The binder covered a mostly helical surface of a stress-response A/B barrel domain-containing protein from Pseudomonadota. On this surface, glycines and hydrophobic side chains lay among polar and charged residues. The binder was an 88-residue minibinder that met it with helices 2 and 3. All structures and binding outcomes here were computed from models, not measured.

Target sequence: MIRQITLIRFKPKVGTDQIQAMTDGFNGLANIIPTVSRFEFGPDLEIREDTWDYALVIDFPGEEALFAYRDHPTHLSFVDRFMPLIDEVARVQYLVE

Starting binder sequence: NYRILIEAYKQLVKVLAPGIPPNAVAGLETILDMALGHMDMAEDIEARAEGGRVSPEERRTVDSLMREANEIASDVLAVLRRQYEASQ

Modelled complex:
């Protein structure tokens, strides 16, 4: 399987209601895209000062599923809706068992 | 009218809510609101069109927004159908 980890840093004025709306959107995507085996996300706990604001973990059975997710029309619409909240994204994709 | 259909899907989510986790309910409603947002953008383009006519570029944008709204709604309907069938 391919595990994708995405870390998100929000723009300075982004509030908890906007982050919750993005979380609700991820919950919607998790229900619409049945081909992923892990779809976890959430805001940082703010236990330390030097952390990112939000994390997303997705497991894909293979590259075909990854590209189907990336190019999915509802995912693209999600990105258009929520990208304006985001200042920075870090991403890595690696193999897991 | 696609707007009326999407609003009906939001009501269907509420009817099926007892059989769906609360965060999934909020998630599906958010996805449907994205579809309504696309329709709002398309209506704004048409309302701003000079002389009551959209340009060819504006027409392509309106058509794309409406197609995307319909695709989003279809995704939600597929989830709701699976939930209904699972409850039989």
């Amino acid at each position: 399987m391919i595990r994708q980890i995405t870390l998100i840093r929000f723009k300075p004025k982004v509030g908890t209601d906007q982050i919750q709306a993005m979380t609700d959107g991820f919950n919607g995507l998790a229900n619409i895209i049945p081909t992923v085996s892990r779809f976890e996300f959430g805001p940082d706990l703010e236990i330390r000062e030097d952390t990112w604001d939000y994390a997303l973990v997705i497991d894909f059975p293979g590259e075909e599923a990854l590209f189907a997710y990336r190019d999915h029309p509802t995912h693209l619409s999600f990105v258009d809706r929520f990208m304006p909240l985001i200042d920075e994204v870090a991403r890595v994709q690696y193999l897991v068992e | 009218n696609y707007r009326i259909l999407i609003e009906a899907y939001k009501q269907l989510v509420k009817v099926l809510a007892p059989g769906i986790p609360p965060n999934a309910v909020a998630g599906l409603e958010t996805i449907l609101d994205m579809a309504l947002g696309h329709m709002d953008m398309a209506e704004d383009i048409e309302a701003r069109a000079e002389g009551g006519r959209v340009s060819p570029e504006e027409r392509r944008t309106v058509d794309s927004l409406m197609r995307e709204a319909n695709e989003i709604a279809s995704d939600v309907l597929a989830v709701l159908r699976r939930q209904y069938e699972a409850s039989q």

At the start, binder helix 2 lay across two stretches of the target, Asp24 to Ile32 and Thr74 to Arg81, while helix 3 met the target's Asn31, Ile32, Pro73 and Thr74. Every substitution below was made in the binder, on the running best at that step.

## Step 1: Thr30Ile

Thr30, in binder helix 2, rested against target Asp24 and Gly25. Thr30Ile was worth a look, because it hardly moved predicted binding. Isoleucine kept Gly25 and reached target Phe82, while binder Ala26 took over the contact with Asp24. The exchange was apparently an even one, and the starting design remained the running best.

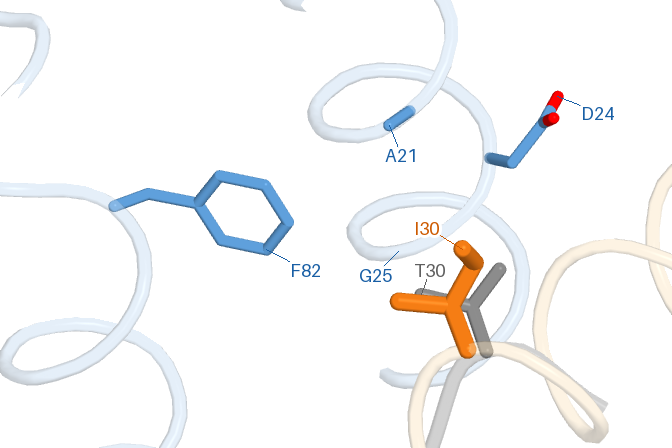
Thr30Ile near target Ala21, Asp24, Gly25 and Phe82, with the old side chain gray, the new one orange and target residues blue. Only one of the repeated predictions is pictured each time, with dashes for its possible hydrogen bonds; the discussion ignores those that don't recur across predictions.

## Step 2: Glu43Arg

Glu43, also in helix 2, had no lasting contact with the target. Introduced into this binder, Glu43Arg was a neutral change for predicted binding. Arginine found no partner either, so the charge reversal probably lay too far away to matter. It was not kept.

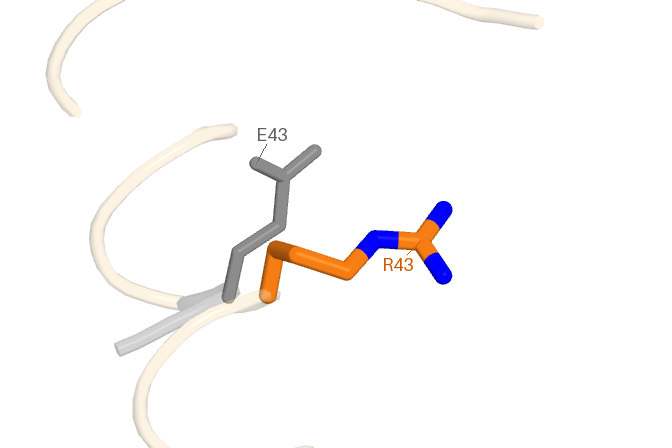
Glu43Arg, with no target residue close enough to draw.

## Step 3: Gly27His

Gly27 in helix 2 only grazed target Asp24, Asn27 and Gly28. The Gly27His variant was predicted to be a far weaker binder than the running best. It could not be placed reliably on the target and was dropped. Having no side chain, glycine lets helices approach closely, and a histidine ring probably did not fit between them.

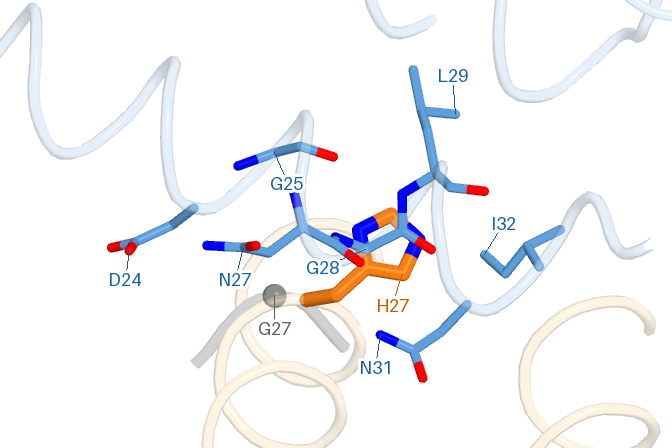
Gly27His laid onto the earlier pose, near target Asp24, Asn27, Gly28 and Asn31.

## Step 4: Val79Ser

Val79 in helix 3 leaned on target Asn31 and Ile32. When Val79Ser was modeled, it appeared to enhance binding, and it was carried forward. Serine still touched Ile32 and added a hydrogen bond to the backbone of Asn31. Binder Arg82 gained a hydrogen bond to the Ile32 backbone and binder Gln83 one to Asn31, although binder Glu71 lost target Pro73. A small hydroxyl group likely suited this exposed backbone, which valine's side chain could not bond to.

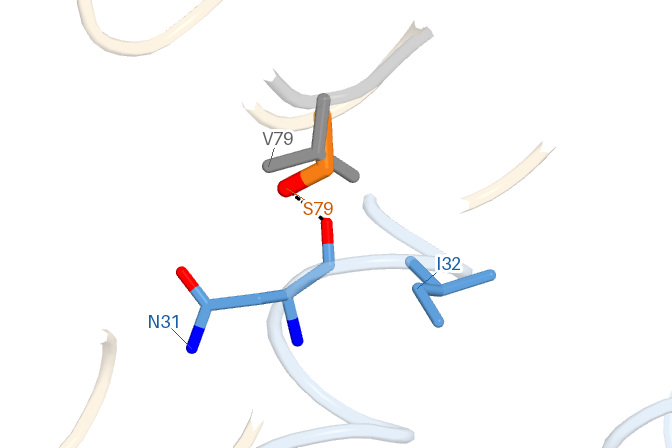
Val79Ser beside target Asn31 and Ile32.

## Step 5: Ile31Leu

The binder's Ile31, in helix 2, sat against target Gly28, Ile32 and Thr74. Grafting Ile31Leu onto the running best improved its predicted grip, and the substitution was kept. Leucine touched the same residues, while binder Glu71 regained target Pro73 and binder Arg82 lost its bond to Ile32. Leucine branches farther from the backbone than isoleucine, so a better fit of shape was a plausible reason.

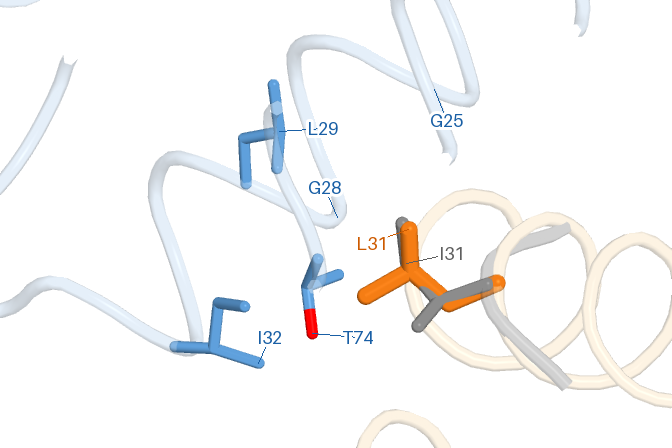
Ile31Leu among target Gly25, Gly28, Leu29, Ile32 and Thr74.

## Step 6: Val76Met + Gln83Ser

In helix 3, Val76 brushed target Ile32, and Gln83 hydrogen-bonded to target Asn31. Val76Met + Gln83Ser deserved attention, because it greatly impaired predicted binding. Neither new residue held a steady contact. Binder Leu31 also lost target Ile32 and Thr74, and binder Ser79 lost its backbone hydrogen bond, suggesting a disturbance across the interface. The pair was discarded, with neither substitution's share known.

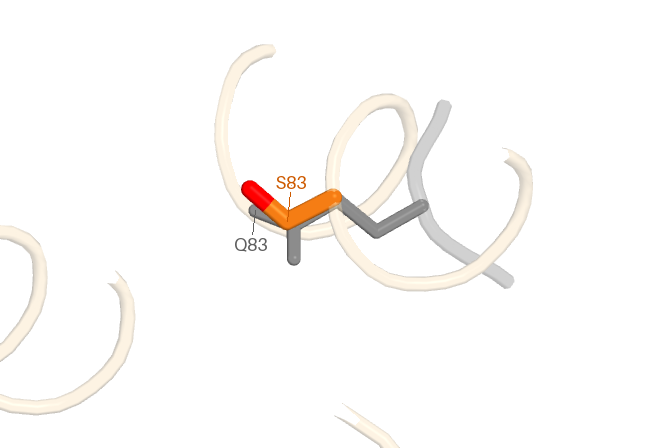
Gln83Ser, with the old binder laid onto the new pose and no target residue close enough to draw.

## Step 7: Glu71Asn + Arg82Ile

Along helix 3, Glu71 lay against target Pro73, and Arg82 hydrogen-bonded to the backbone of target Asn31. Introduced together, Glu71Asn + Arg82Ile were a setback for computed binding and were not kept. Asparagine scarcely reached Pro73, and isoleucine, whose side chain cannot form hydrogen bonds, made no stable contact. Either loss, or both, could have been responsible.

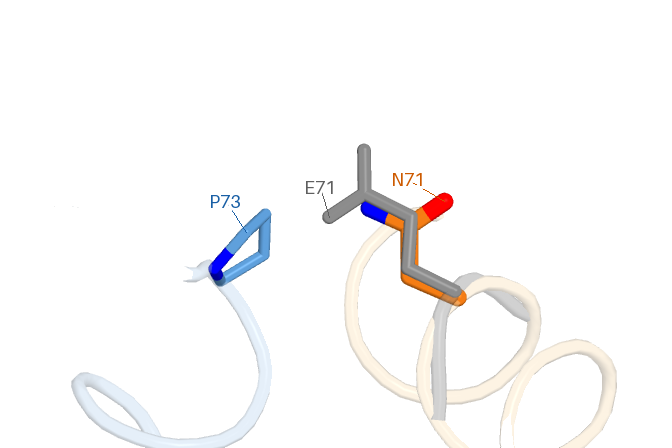
Glu71Asn beside target Pro73.

## Step 8: Met66Lys

Met66 in helix 3 did not steadily touch the target. The Met66Lys variant was a weaker predicted binder than the running best and was set aside. Lysine made no lasting contact either, so the contacts did not explain the result.

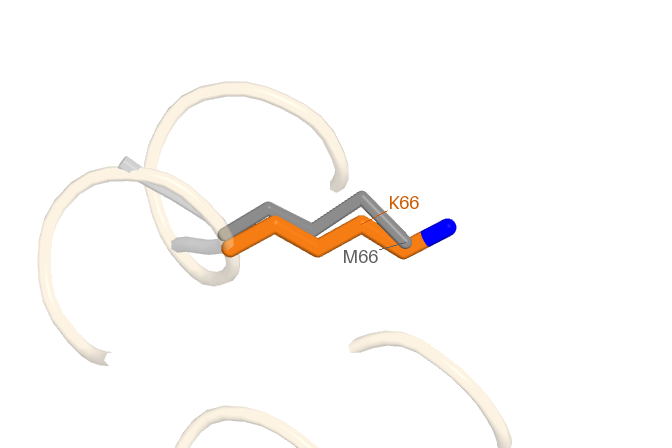
Met66Lys, with no target residue near enough to show.

## Step 9: Met41Arg

Met41 in helix 2 had no regular partner on the target. The substitution modeled here was Met41Arg, and it appeared to strengthen binding, giving a new running best. Arginine formed a salt bridge with target Asp80. Its long, positively charged side chain probably extended the interface to an acid that methionine could not pair with.

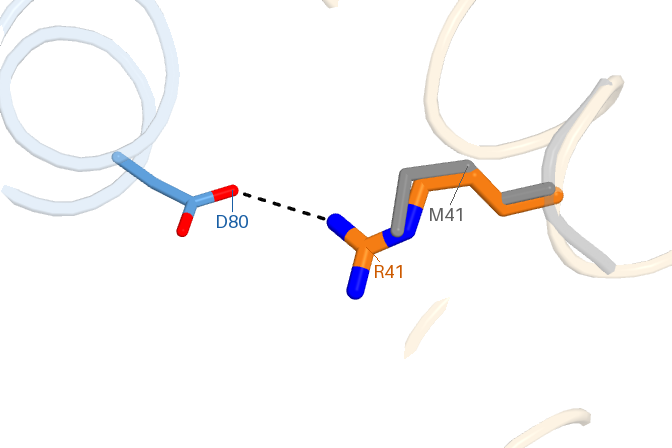
Met41Arg beside target Asp80.

## Step 10: Met66Lys + Glu68Ala

In helix 3, Met66 still lacked a steady contact, and Glu68 lightly touched target Ser77. Grafting Met66Lys + Glu68Ala onto the running best tightened its modeled grip, and both were carried forward. Lysine found no partner and alanine only skimmed Ser77, but binder Ile72 now settled against that serine. Trimming the glutamate may have let the helix seat better. However, Glu68Ala was never tried alone, and Met66Lys had fared worse on a binder without Arg41, so the gain could be assigned only to the pair.

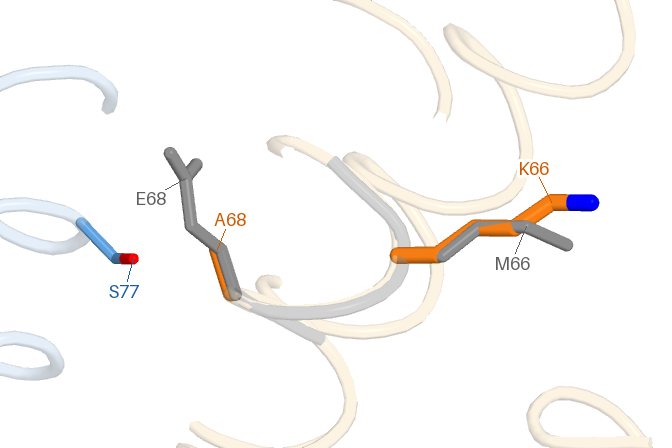
Met66Lys + Glu68Ala, with target Ser77.

## Step 11: Gly27Leu + Ser79Gln

Binder Gly27 lay just within reach of target Asp24, Asn27 and Gly28, while binder Ser79 bonded to the target's Asn31 backbone and touched its Ile32. Gly27Leu + Ser79Gln was worth examining, because it severely impaired predicted binding. No dependable arrangement of the complex emerged, and the pair was dropped. Both substitutions added bulk close to the target, so crowding at either site was plausible.

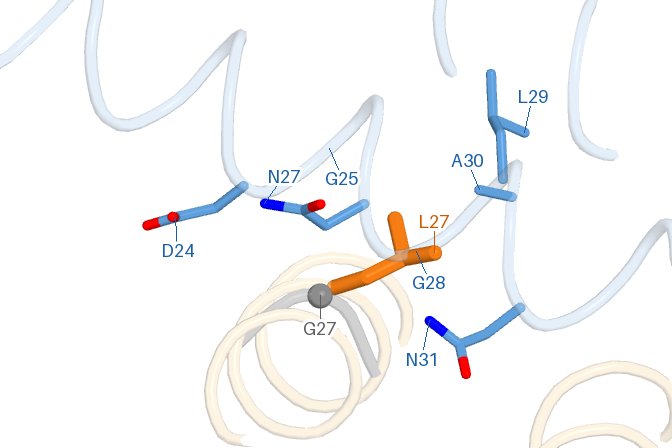
Gly27Leu laid onto the earlier pose, near target Asp24, Asn27, Gly28 and Asn31.

## Step 12: Gly27Arg

Binder Gly27, with its faint contacts to target Asp24, Asn27 and Gly28, was next changed alone. Introduced into this binder, Gly27Arg was a large setback for predicted binding. The variant had no convincing placement, and glycine stayed. Arginine might in principle have paired with Asp24, but like histidine and leucine, it probably needed more room than the site offered.

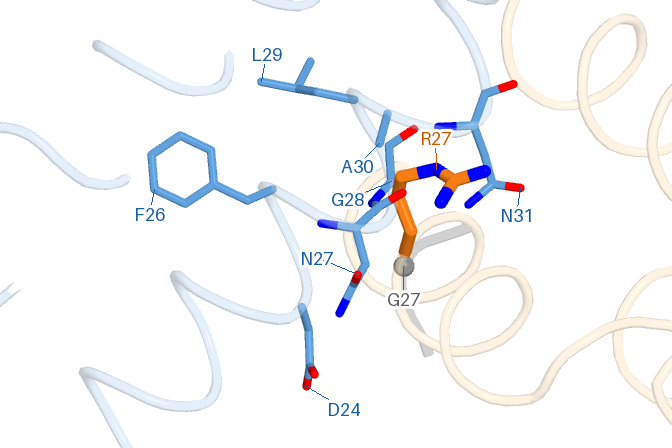
Gly27Arg laid onto the earlier pose, near target Asp24, Asn27, Gly28 and Asn31.

## Step 13: Asp75Arg

Asp75 in helix 3 pressed against target Ile32 and hydrogen-bonded to target Thr74. The Asp75Arg variant was computed to bind far more weakly than the running best and was rejected. Arginine kept Ile32 but bonded to target His72 in place of Thr74. Binder Ile72 lost target Thr74 and Ser77, and binder Asn23 lost target Asn27. The longer, oppositely charged side chain seemed to shift the binder out of its seat.

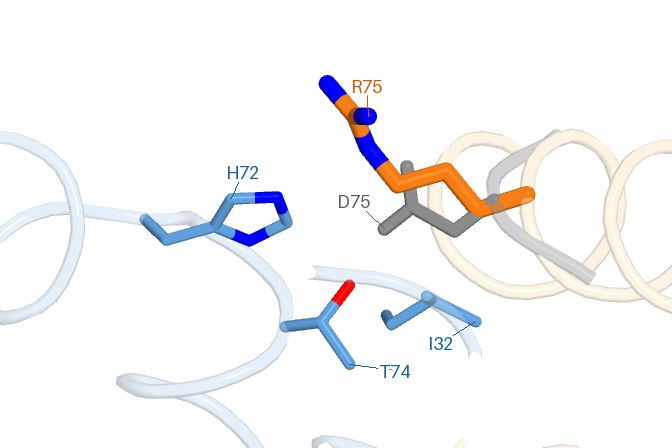
Asp75Arg among target Ile32, His72 and Thr74.

## Step 14: Met34Glu + Asp75His

Met34 in helix 2 nestled against target Ser77, Phe78 and Arg81, while binder Asp75 engaged target Ile32 and Thr74. Modeled together, Met34Glu + Asp75His appeared to impair binding greatly. The variant could not be positioned with confidence and was not kept. Burying a charge beside Phe78 may have been costly, as may replacing Thr74's partner with a ring, but the effects could not be separated.

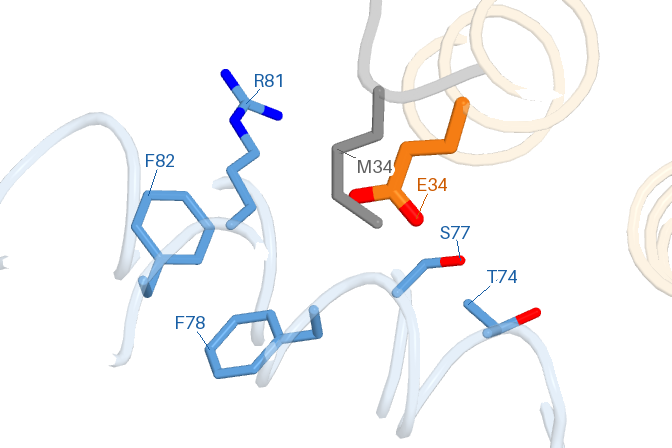
Met34Glu near target Thr74, Ser77, Phe78, Arg81 and Phe82.

## Step 15: Leu31Ser

Binder Leu31 spanned target Gly28, Ile32 and Thr74. Grafting Leu31Ser onto the running best sharply loosened its predicted grip, so leucine stayed. No trustworthy bound structure was obtained. Small, polar serine probably left a gap in the hydrophobic center of the interface.

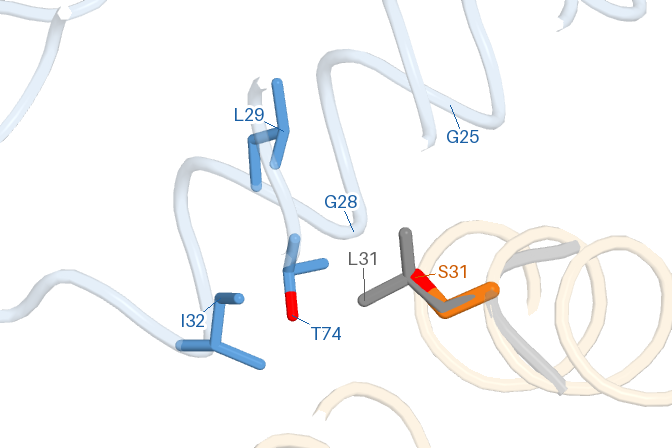
Leu31Ser laid onto the earlier pose, near target Gly28, Ile32 and Thr74.

## Step 16: Gln83Arg

By this point, Gln83 in helix 3 made only glancing contact with target Asn31. Gln83Arg merited a look, because it left predicted binding about where it was. Arginine did hydrogen-bond to Asn31, but a bond at the rim, in competition with water, may have been worth little. The running best was unchanged.

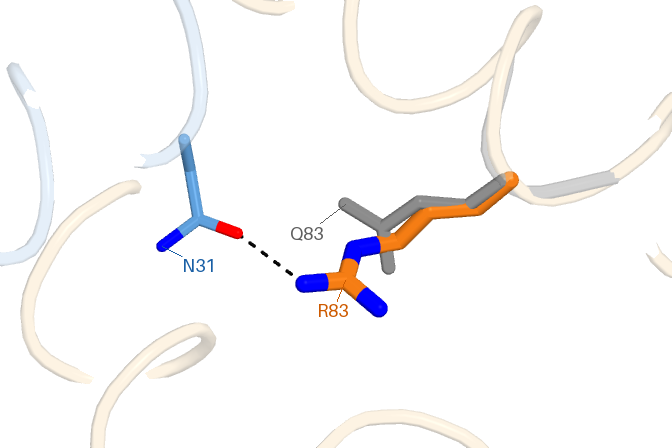
Gln83Arg beside target Asn31.

## Step 17: Asp75Asn

Binder Asp75 still touched target Ile32 and bonded to target Thr74. Introduced into this binder, Asp75Asn was a setback for predicted binding and was not adopted. Asparagine preserved both interactions, so the contacts alone did not explain the loss. The two residues are nearly the same size, which suggested that aspartate's charge mattered, perhaps by making it a stronger hydrogen-bond acceptor.

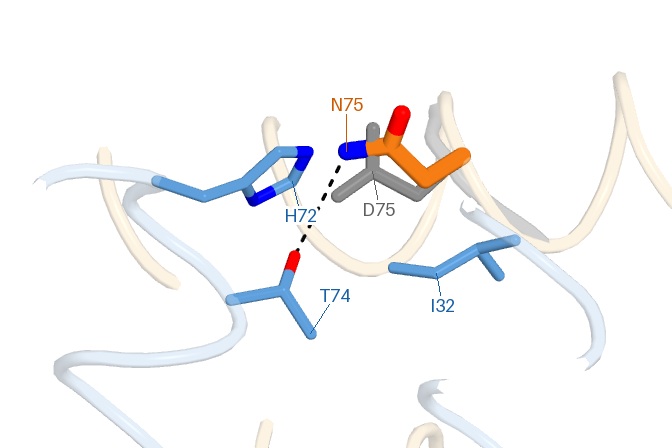
Asp75Asn among target Ile32, His72 and Thr74.

The best design overall came from step 10 and carried Ile31Leu + Met41Arg + Met66Lys + Glu68Ala + Val79Ser. It was predicted to bind far better than the start, and its interface was modeled with confidence.

Final binder sequence: NYRILIEAYKQLVKVLAPGIPPNAVAGLETLLDMALGHMDRAEDIEARAEGGRVSPEERRTVDSLKRAANEIASDVLASLRRQYEASQ

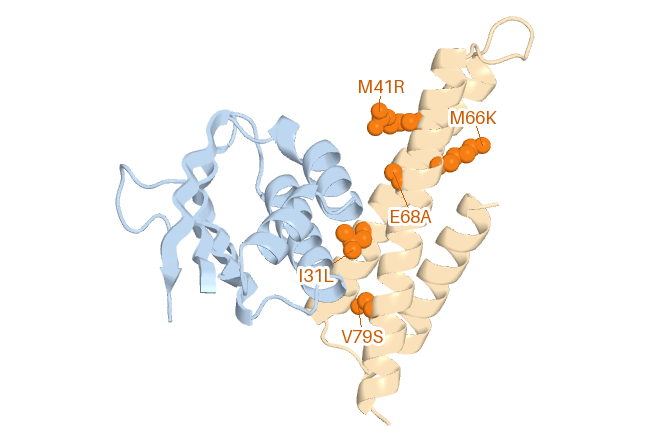
The whole final complex, with the target pale blue, the binder pale orange and the side chains that differ from the start as orange spheres.

On binder helix 2, the predictions favored a hydrophobic center, with Leu31 against target Gly28, Ile32 and Thr74, and Met34 against target Phe78, although Met34 was never varied alone. They also favored glycine at binder position 27, where the helices ran close, and arginine at 41, opposite target Asp80.

On helix 3, they favored short polar side chains: Asp75 for target Thr74, and Ser79 for the backbone of target Asn31. Binder Glu71, Ile72 and Arg82 supplied further contacts whose individual value was not isolated, and Lys66 with Ala68 was favored only as a pair. The predictions argued against bulk at binder position 27, a small polar residue at 31, and a larger or uncharged replacement at 75.